# Designing an antibody Fv against a Desulfobacter DUF2383 domain-containing protein

Target sequence: MDKKRTLKTLDQLIQLETKAVRTYDQALETVTDSVIRAQLEDLKARHADHAEQLSSEVLKMANEMIAKHWDAITSAALREPLPDCGPKIRIVANG

Starting Fv (heavy chain H: and light chain L:, each numbered sequentially): VH: QVQLQESGPGLVAPSQSLSITCTVSGFSDTDDNINWVRQPPGKGLEWLGMILDDGDTSYNSALKSRLSISKDNSKSQVFLKMNSLHTDDTARYYCARNYFKSMGYWGQGTTLTVSS VL: DIVLTQSPASLSASVGETVTITCRASGNILIFLAWYQQKQGKSPQLLVYYARILYDGVPSRFSGSGSGTQYSLKINSLQPEDFGSYYCQHDLFGIVTFGGGTKLEIK

A model of the two together, with the target as the first chain:
């Protein structure tokens, strides 16, 4: 499965959570009842938490993409010599 | 290929209104959200607002009372309207298309000068 | 409102050096951070999105890092074409802010 397709899906889910947060913010501009406002704030917070969870999945996938690229470079280096002018290929992201 | 081009009046007097048009062409595999960004001479980038695929809008809170963003899907155009212009509104105005919570495609921008 | 504080505001460096530019957010921005390069007289160009993912065509000498409130852009082995201005940007729930910018000049 293409990692970019998974990224697009996670981004779409984050956009859905974003729209939900914005919708609750718009409702809070007009609703004055304190009990209803408290419930709307709670629902908004749950969607914000979902966006945070999805962002952690994006981070995991971004780190896997970078680690996989590093492993491909390392495998190629073992088969073919690296340019003579430099140190070892450096890790470009956290694993 | 996504392309964006801004067109506007160039020069406007203070207290008047501005309308800038962004013409959007090409397709992207991301959403069609369009951002407006300005840059005063020698200064940094300032986000003005965006319009989403469904027509929902979001604005810079400091400028919200003076801004309106709208679109005409039949012409592939997005419009920025700004009222009550000041000389501080002199800037280059860009439209930019969304790419993963960023701006992957930018127009060349159009310069607005607010001067008597 | 989230404020992005970039540092340094300006930086002088030589070709071949490695530099790091930082962007600090006033609150958690959930890795919804991008980096842009802007050359004099040109439109900004996207470098990094989601804090760490390189935009297509961006050289691998650029890398993004960070999470939460602290983010960095690193440029290894500076090239002549890397001099210009750099901006960070966040998008938290449809509200967007840019950092103040970092001007990178030839030493």
């Amino acid at each position: 499965m293409d990692k970019k397709r998974t990224l697009k899906t996670l981004d779409q889910l984050i956009q859905l959570e974003t729209k939900a947060v914005r919708t609750y913010d718009q409702a809070l501009e007009t609703v004055t009842d304190s009990v209803i406002r408290a419930q709307l704030e709670d629902l908004k917070a749950r969607h914000a938490d979902h966006a945070e969870q999805l962002s952690s999945e994006v981070l995991k996938m971004a780190n896997e993409m970078i680690a996989k690229h590093w492993d491909a470079i390392t495998s190629a280096a073992l088969r073919e010599p690296l340019p003579d002018c430099g140190p070892k290929i450096r890790i470009v992201a956290n694993g | 290929q996504v392309q964006l081009q801004e067109s506007g009046p160039g020069l406007v007097a203070p207290s008047q209104s501005l309308s800038i048009t962004c013409t959007v062409s090409g397709f992207s595999d991301t959403d069609d959200n369009i951002n407006w960004v300005r840059q005063p001479p020698g200064k940094g980038l300032e986000w003005l607002g965006m319009i989403l695929d469904d027509g929902d809008t979001s604005y810079n809170s400091a400028l919200k009372s003076r801004l309106s963003i709208s679109k005409d899907n039949s012409k592939s155009q997005v419009f920025l309207k700004m009222n009550s212009l000041h000389t501080d509104d002199t800037a280059r105005y860009y439209c930019a298309r969304n790419y993963f919570k960023s701006m992957g495609y930018w127009g060349q921008g159009t310069t607005l000068t607010v001067s008597s | 409102d989230i404020v992005l504080t970039q540092s340094p505001a300006s930086l002088s460096a030589s070709v071949g050096e490695t530099v790091t530019i930082t962007c600090r957010a006033s609150g958690n921005i959930l890795i919804f951070l991008a980096w842009y390069q802007q050359k004099q007289g040109k439109s900004p160009q996207l470098l990094v999105y989601y804090a760490r993912i390189l935009y297509d065509g961006v050289p691998s000498r650029f890398s993004g890092s960070g999470s939460g409130t602290q983010y960095s852009l690193k440029i290894n082995s500076l090239q002549p074409e890397d001099f210009g201005s750099y901006y960070c940007q966040h998008d938290l729930f449809g509200i967007v802010t840019f950092g103040g910018g970092t001007k990178l000049e030839i030493k």

All the structures and binding effects here come from computational prediction, and none has been measured in a lab.

## Trial 1: L:Y49V and L:I53V

With L:Y49V and L:I53V, engagement with the target likely fades sharply. In the baseline, framework residue L:Tyr49 rests against the target's Leu7, while L:Ile53 in CDR-L2 touches Leu7 and Ala62. The variant has no reliable pose. Shortening both side chains may leave Leu7 poorly covered.

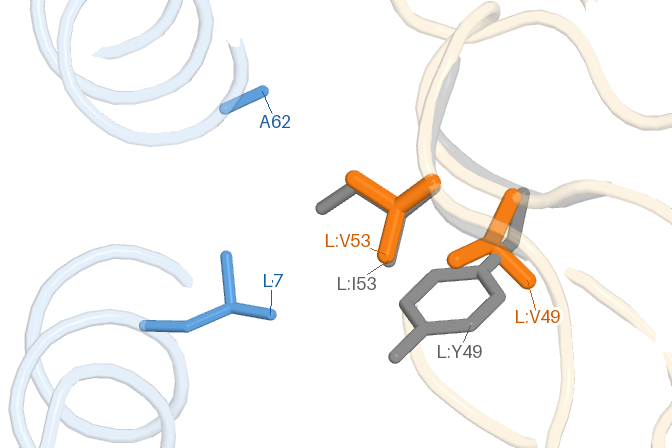
L:I53V and L:Y49V near the target's Leu7 and Ala62, with the variant overlaid on the earlier pose (old side chains gray, new ones orange, target residues blue). Each close-up shows one of several predicted models, with close polar atoms joined by dashes; a bond that most other predictions lack is treated as absent in the text.

## Trial 2: H:T57P and H:F100I

Should H:T57P and H:F100I be made, predicted recognition deteriorates severely. H:Thr57 in CDR-H2 makes a backbone hydrogen bond to the target's Arg22, and H:Phe100 in CDR-H3 lies across Leu7, Lys8 and Asp11. No convincing pose emerges. Proline restricts the backbone and isoleucine lacks a broad ring, so either could be responsible.

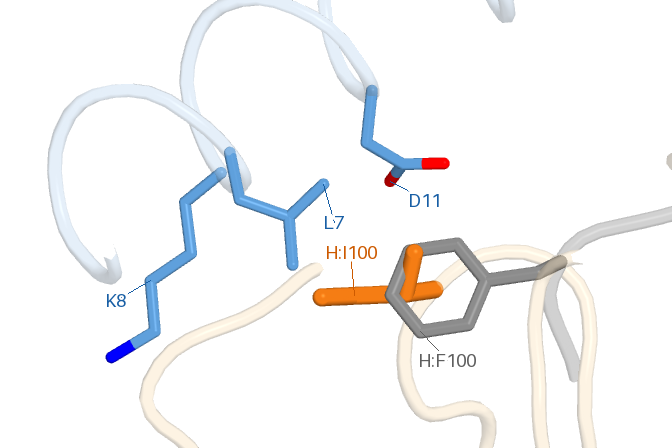
H:F100I beside the target's Leu7, Lys8 and Asp11.

## Trial 3: H:F100I and L:I31V

The predicted change in binding for H:F100I with L:I31V is a large decrease. Besides removing the ring over the target's Leu7, this trims L:Ile31 in CDR-L1, which sits against Ser55, Val58 and Leu59. Again the model cannot place the binder confidently. H:F100I recurring in such losses makes it a suspect, though it is never tested alone.

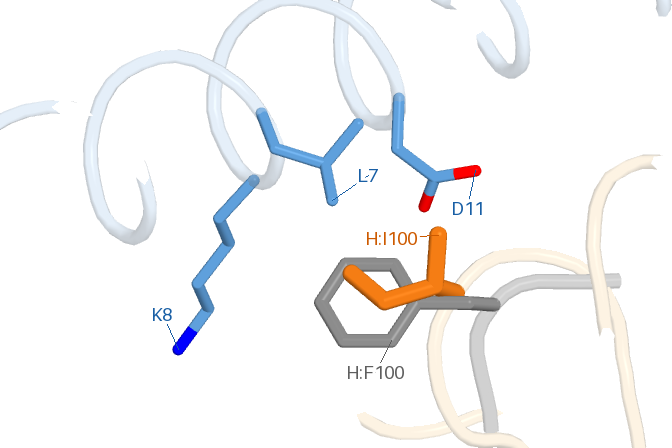
H:F100I with the target's Leu7, Lys8 and Asp11.

## Trial 4: L:N28R and L:F93S

Following L:N28R and L:F93S, predicted affinity decreases relative to the baseline. L:Arg28 in CDR-L1 turns a glancing contact with the target's Glu52 into a salt bridge. However, L:Phe93 in CDR-L3 covers Thr18, Val21, Ala48 and Ala51, whereas serine only grazes Thr18 and Arg22.

Elsewhere, H:Asp29 pairs with Lys4 and H:Lys101 with Asp11, while H:Asp56 and H:Ser58 let go of Arg22. The new salt bridges apparently cannot repay the losses, notably the ring on a mostly nonpolar patch.

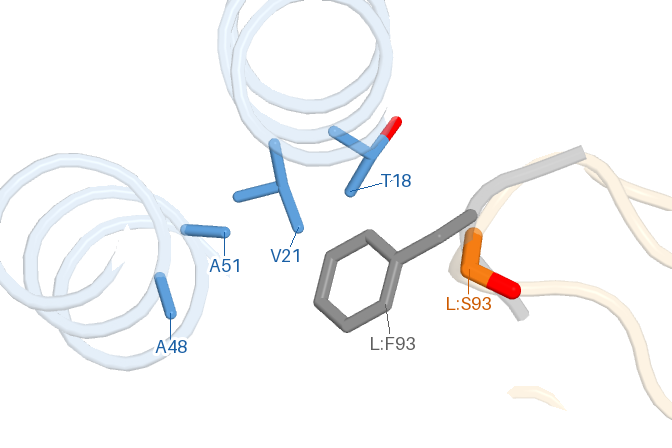
L:F93S beside the target's Thr18, Val21, Ala48 and Ala51.

## Trial 5: H:S58Y and L:I31V

With H:S58Y and L:I31V, engagement likely stays about level. Position H:58 in CDR-H2 trades its hydrogen bond to the target's Arg22 for ring packing, and H:Asp56 and H:Thr57 lose their bonds to that arginine. L:Val31 retreats from Val58 and Leu59 and just brushes Ser55, while L:Ile95 gains contact with Arg22 and L:Ile53 with Met65.

Gains and losses may cancel. Valine at L:31 is tolerable in this pairing, which adds to the suspicion on H:F100I in trial 3.

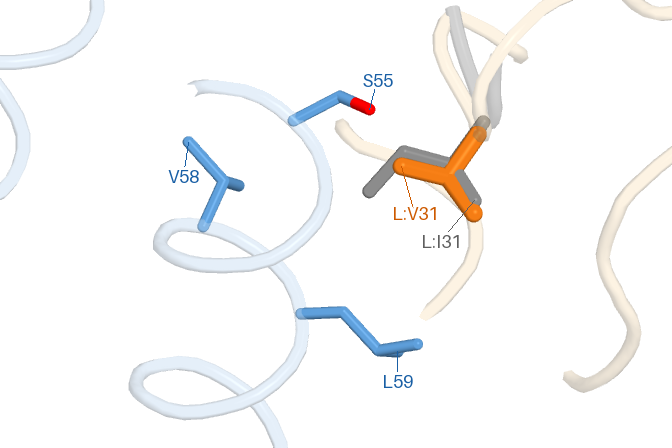
L:I31V beside the target's Ser55, Val58 and Leu59.

## Trial 6: H:K101V and L:L92F

Making H:K101V and L:L92F is expected to weaken recognition. H:Lys101 in CDR-H3 leans on the target's Ile14, but valine only skims Asp11 and Gln15. Position L:92 in CDR-L3 has no stable target contact either way. A new salt bridge from H:Asp29 to Lys4 does not rescue the design. Valine may be too short, or the phenylalanine may disturb its own loop.

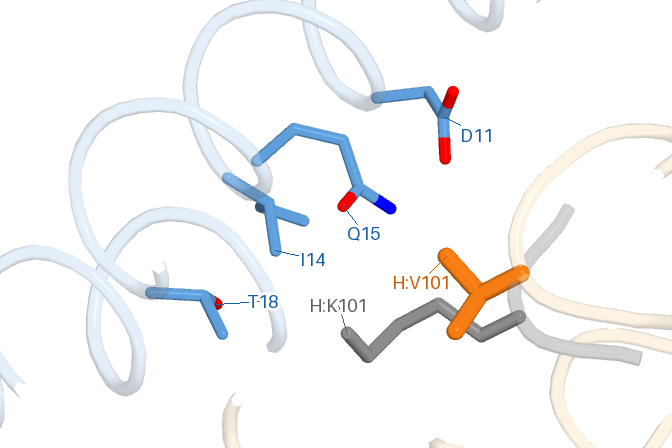
H:K101V near the target's Asp11, Ile14, Gln15 and Thr18.

## Trial 7: H:D56Q and L:I53V

For H:D56Q with L:I53V, the predicted change in binding is a decrease. Neutralizing H:Asp56 in CDR-H2 replaces its salt bridge to the target's Arg22 with faint contacts around Lys19, Arg22, Thr23 and Gln26. L:Val53 keeps Ala62 but no longer reaches Leu7. Both could cost something, and the latter fits the explanation offered for trial 1.

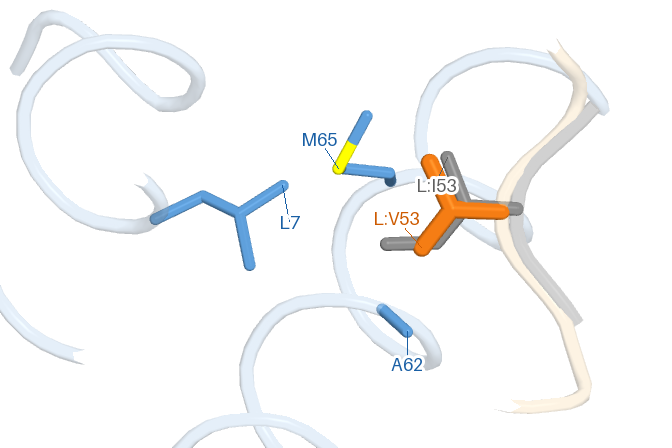
L:I53V near the target's Leu7, Ala62 and Met65.

## Trial 8: H:I34D and H:K101A

After H:I34D and H:K101A, modelled affinity falls below the baseline's. H:Ala101 gives up the target's Ile14 and scarcely reaches Asp11. Arg22 gains a backbone hydrogen bond from L:Phe93 but loses H:Asp56 and H:Ser58. Position H:34 in CDR-H1 makes no lasting target contact before or after, so any harm from its new charge is probably indirect.

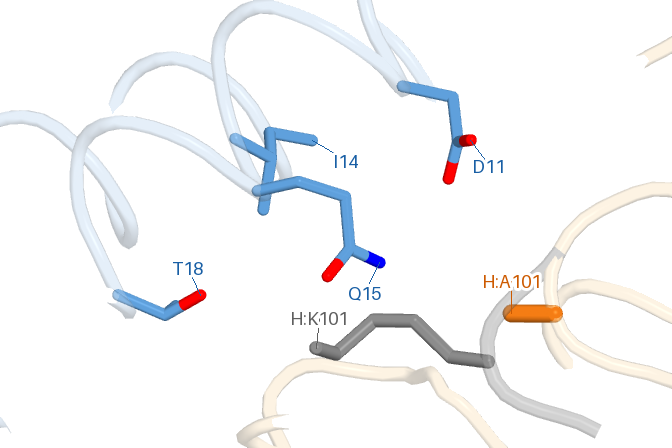
H:K101A near the target's Asp11, Ile14, Gln15 and Thr18.

## Trial 9: L:N28Y and L:F93V

The variant carrying L:N28Y and L:F93V likely engages the target less well. L:Tyr28 hydrogen-bonds to the target's Glu52, but the binder adopts a different pose, with L:Val93 on Gln15 instead of the patch around Val21 and Ala48. Together with trial 4, this suggests that L:Phe93 is an anchor that a better contact at L:28 cannot replace.

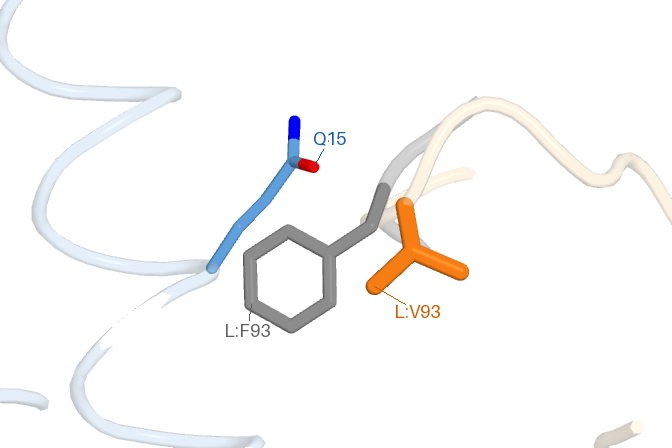
L:F93V and the target's Gln15, with the old binder overlaid on the new pose.

## Trial 10: H:D31N and L:I31D

If H:D31N and L:I31D are introduced, predicted recognition deteriorates badly. H:Asp31 in CDR-H1 sits near the target's Asp11, so asparagine should ease the repulsion. L:I31D, however, puts a charge where isoleucine meets Val58 and Leu59. No trustworthy pose results, and a carboxylate against that greasy surface seems the likelier cause.

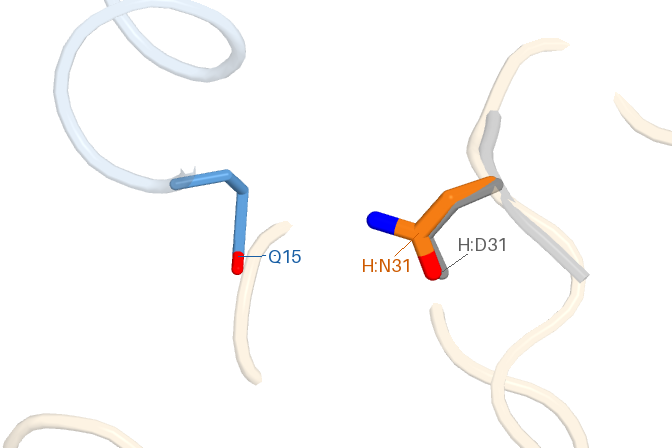
H:D31N near the target's Gln15, with the variant overlaid on the earlier pose.

## Trial 11: H:D29Q and H:S58D

The computed effect of H:D29Q with H:S58D is weaker binding. Position H:29 in CDR-H1 loses its light touch on the target's Lys8. H:Asp58 upgrades serine's hydrogen bond with Arg22 to a salt bridge, but the pose shifts: H:Asp56 and H:Thr57 release Arg22, and L:Tyr50 leaves Ile14. The new acid seems to take over a neighbor's salt bridge, for little net gain.

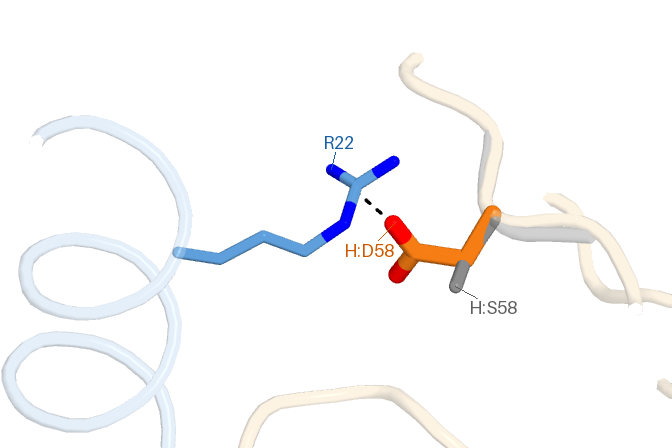
H:S58D and the target's Arg22, with the old binder overlaid on the new pose.

## Trial 12: H:F100L and H:K101N

Following H:F100L and H:K101N, predicted affinity drops far below the baseline's. These substitutions remove the ring on the target's Leu7, Lys8 and Asp11, along with the long side chain on Ile14. The binder finds no dependable pose. Leucine fares like isoleucine at H:100, hinting that hydrophobicity without the aromatic shape is insufficient.

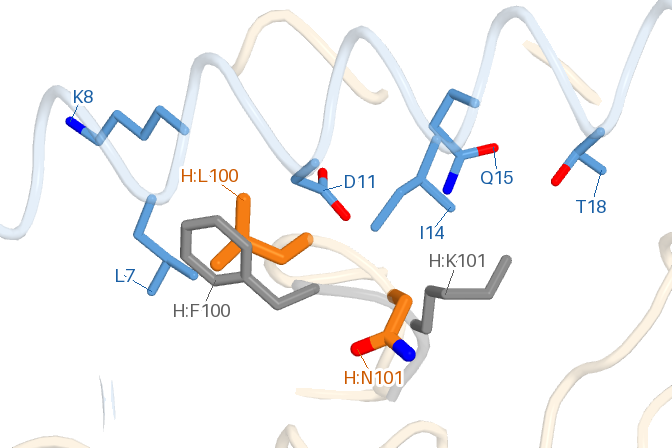
H:F100L and H:K101N near the target's Leu7, Lys8, Asp11, Ile14, Gln15 and Thr18, with the variant overlaid on the earlier pose.

## Trial 13: H:S58W and L:I95R

With H:S58W and L:I95R, engagement likely intensifies. Where serine offers a hydrogen bond to the target's Arg22, H:Trp58 spreads over Thr18, Lys19 and Arg22. L:Ile95 in CDR-L3 has no persistent contact, but arginine there forms a salt bridge with Asp25 and lies against Arg22 despite their like charges.

The broad ring and new charge pair plausibly outweigh the lost bonds from H:Asp56 and H:Thr57 to Arg22, although their shares cannot be separated. Both substitutions carry forward into the new baseline.

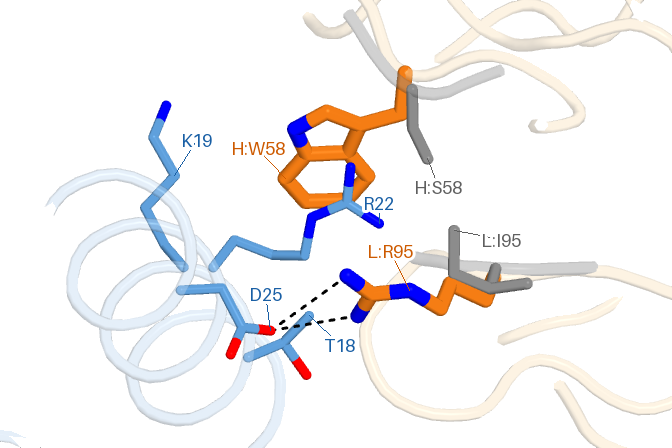
H:S58W and L:I95R with the target's Thr18, Lys19, Arg22 and Asp25.

## Trial 14: L:F32W and L:G94L

Should L:F32W and L:G94L be made, predicted recognition suffers greatly. L:Phe32 in CDR-L1 touches the target's Ile14 and Ser55, while tryptophan sits on Ser55, Val58 and Leu59. L:Gly94 in CDR-L3 only brushes Thr18 and Arg22, while leucine presses on Gln15 and Thr18.

The pose shifts, restoring the H:Asp56 and H:Thr57 bonds to Arg22 but pulling L:Leu30 off Glu52, L:Ile31 off Ser55 and H:Phe100 off Asp11. The extra bulk probably disrupts an already close fit.

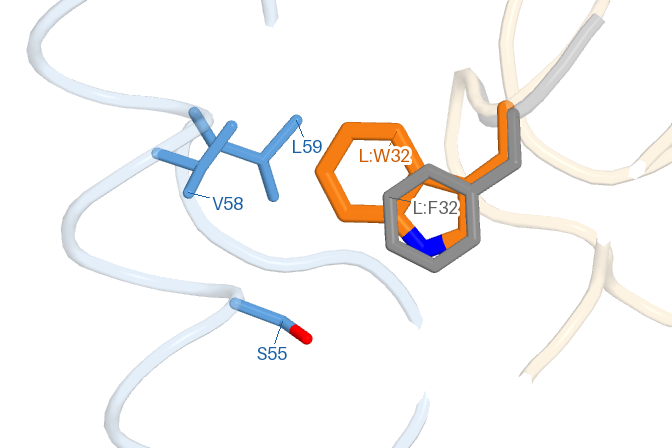
L:F32W near the target's Ser55, Val58 and Leu59, with the old binder overlaid on the new pose.

## Trial 15: H:K101L and L:I53L

The predicted change in binding for H:K101L with L:I53L is an increase. In this baseline H:Lys101 only skims the target's Asp11, Ile14, Gln15 and Thr18, and leucine does much the same, minus Thr18. L:Leu53 touches Leu7, Ala62 and Met65, just as isoleucine does.

The contacts do not explain the gain. Leucine might fit more comfortably at either site, or shed less water than lysine at H:101. Both substitutions join the baseline.

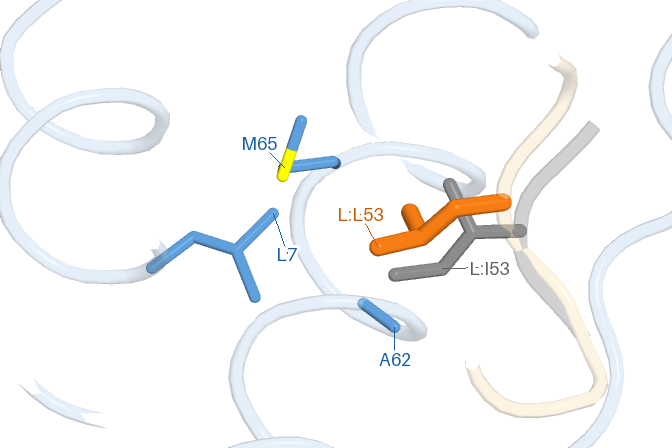
L:I53L beside the target's Leu7, Ala62 and Met65.

## Trial 16: H:T30D and H:D31N

After H:T30D and H:D31N, predicted affinity is roughly maintained. H:Asp30 in CDR-H1 just reaches the target's Lys8, where threonine has no regular contact. H:Asn31 removes the like-charge encounter with Asp11 and grazes Gln15. That repulsion seems to cost little, which points further toward L:I31D as the problem in trial 10. Neither substitution is kept.

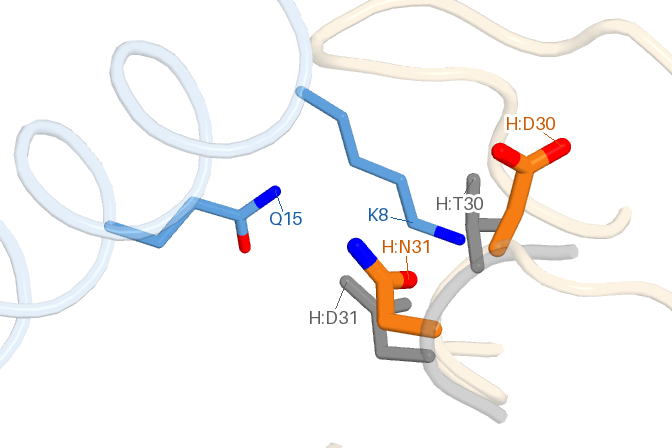
H:D31N and H:T30D near the target's Lys8 and Gln15.

## Trial 17: L:Y50T and L:L53Y

With L:Y50T and L:L53Y, engagement likely fades steeply. L:Tyr50 in CDR-L2 nestles among the target's Leu7, Asp11, Ile14 and Val58 and hydrogen-bonds to Asp11. Threonine is probably too short for that job, and tyrosine at L:53 may crowd Leu7, Ala62 and Met65. With no credible pose, both remain inferences.

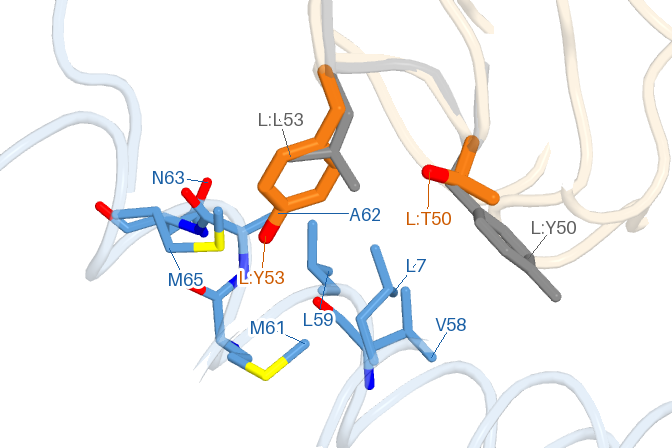
L:L53Y and L:Y50T near the target's Leu7, Val58, Leu59, Met61, Ala62, Asn63 and Met65, with the variant overlaid on the earlier pose.

## Trial 18: H:D31I and L:Y50L

Making H:D31I and L:Y50L is expected to impair recognition severely. H:Ile31 replaces the repulsion from the target's Asp11 with a backbone hydrogen bond, and rests on Gln12 and Gln15. L:Leu50 touches Ser55 and Val58, abandoning Leu7, Ile14 and the hydrogen bond to Asp11.

The pose shifts, and although H:Phe100 gains Val58 and H:Leu101 gains Ile14, L:Ile31 loses Val58 and Leu59. As in trial 17, removing L:Tyr50 is a plausible cause.

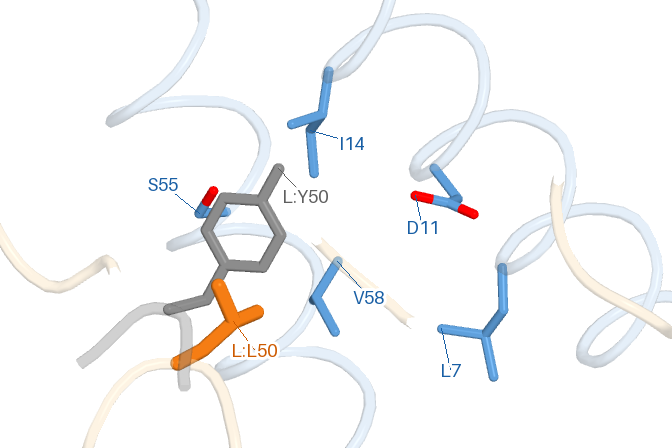
L:Y50L near the target's Leu7, Asp11, Ile14, Ser55 and Val58.

## The best design and what the target wants

The best design comes from trial 15 and carries H:S58W, H:K101L, L:I53L and L:I95R. It is predicted to bind far better than the start, with moderate confidence in the modelled interface.

Final sequence: VH: QVQLQESGPGLVAPSQSLSITCTVSGFSDTDDNINWVRQPPGKGLEWLGMILDDGDTWYNSALKSRLSISKDNSKSQVFLKMNSLHTDDTARYYCARNYFLSMGYWGQGTTLTVSS VL: DIVLTQSPASLSASVGETVTITCRASGNILIFLAWYQQKQGKSPQLLVYYARLLYDGVPSRFSGSGSGTQYSLKINSLQPEDFGSYYCQHDLFGRVTFGGGTKLEIK

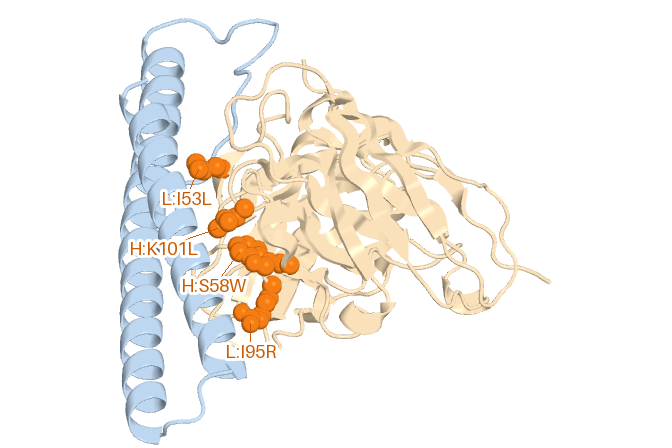
The final complex, with the target pale blue, the binder pale orange and side chains that differ from the start as orange spheres.

Since substitutions come in pairs, preferences at single positions are inferred. The predictions favor aromatic anchors on the target's helices: H:Phe100 over Leu7 and Lys8, L:Tyr50 by Ile14 and Val58 with its hydrogen bond to Asp11, and L:Phe93 on Thr18, Val21, Ala48 and Ala51. Around these, they favor well-sized hydrophobic side chains, with L:Ile31 on Val58 and Leu59, L:Phe32 on Ile14, L:Leu53 on Leu7, Ala62 and Met65, and leucine at H:101.

Near the target's Arg22, the preferred combination is a broad ring at H:58 and an arginine at L:95 that reaches Asp25. In the final model, H:Asp54 and H:Asp56 supply negative charge for Lys19, and L:Arg52 hydrogen-bonds to Asn63.

The predictions argue against shrinking the aromatic anchors, putting a charge at L:31, enlarging L:32 and L:94 together, or giving up close nonpolar packing for an extra salt bridge at the rim.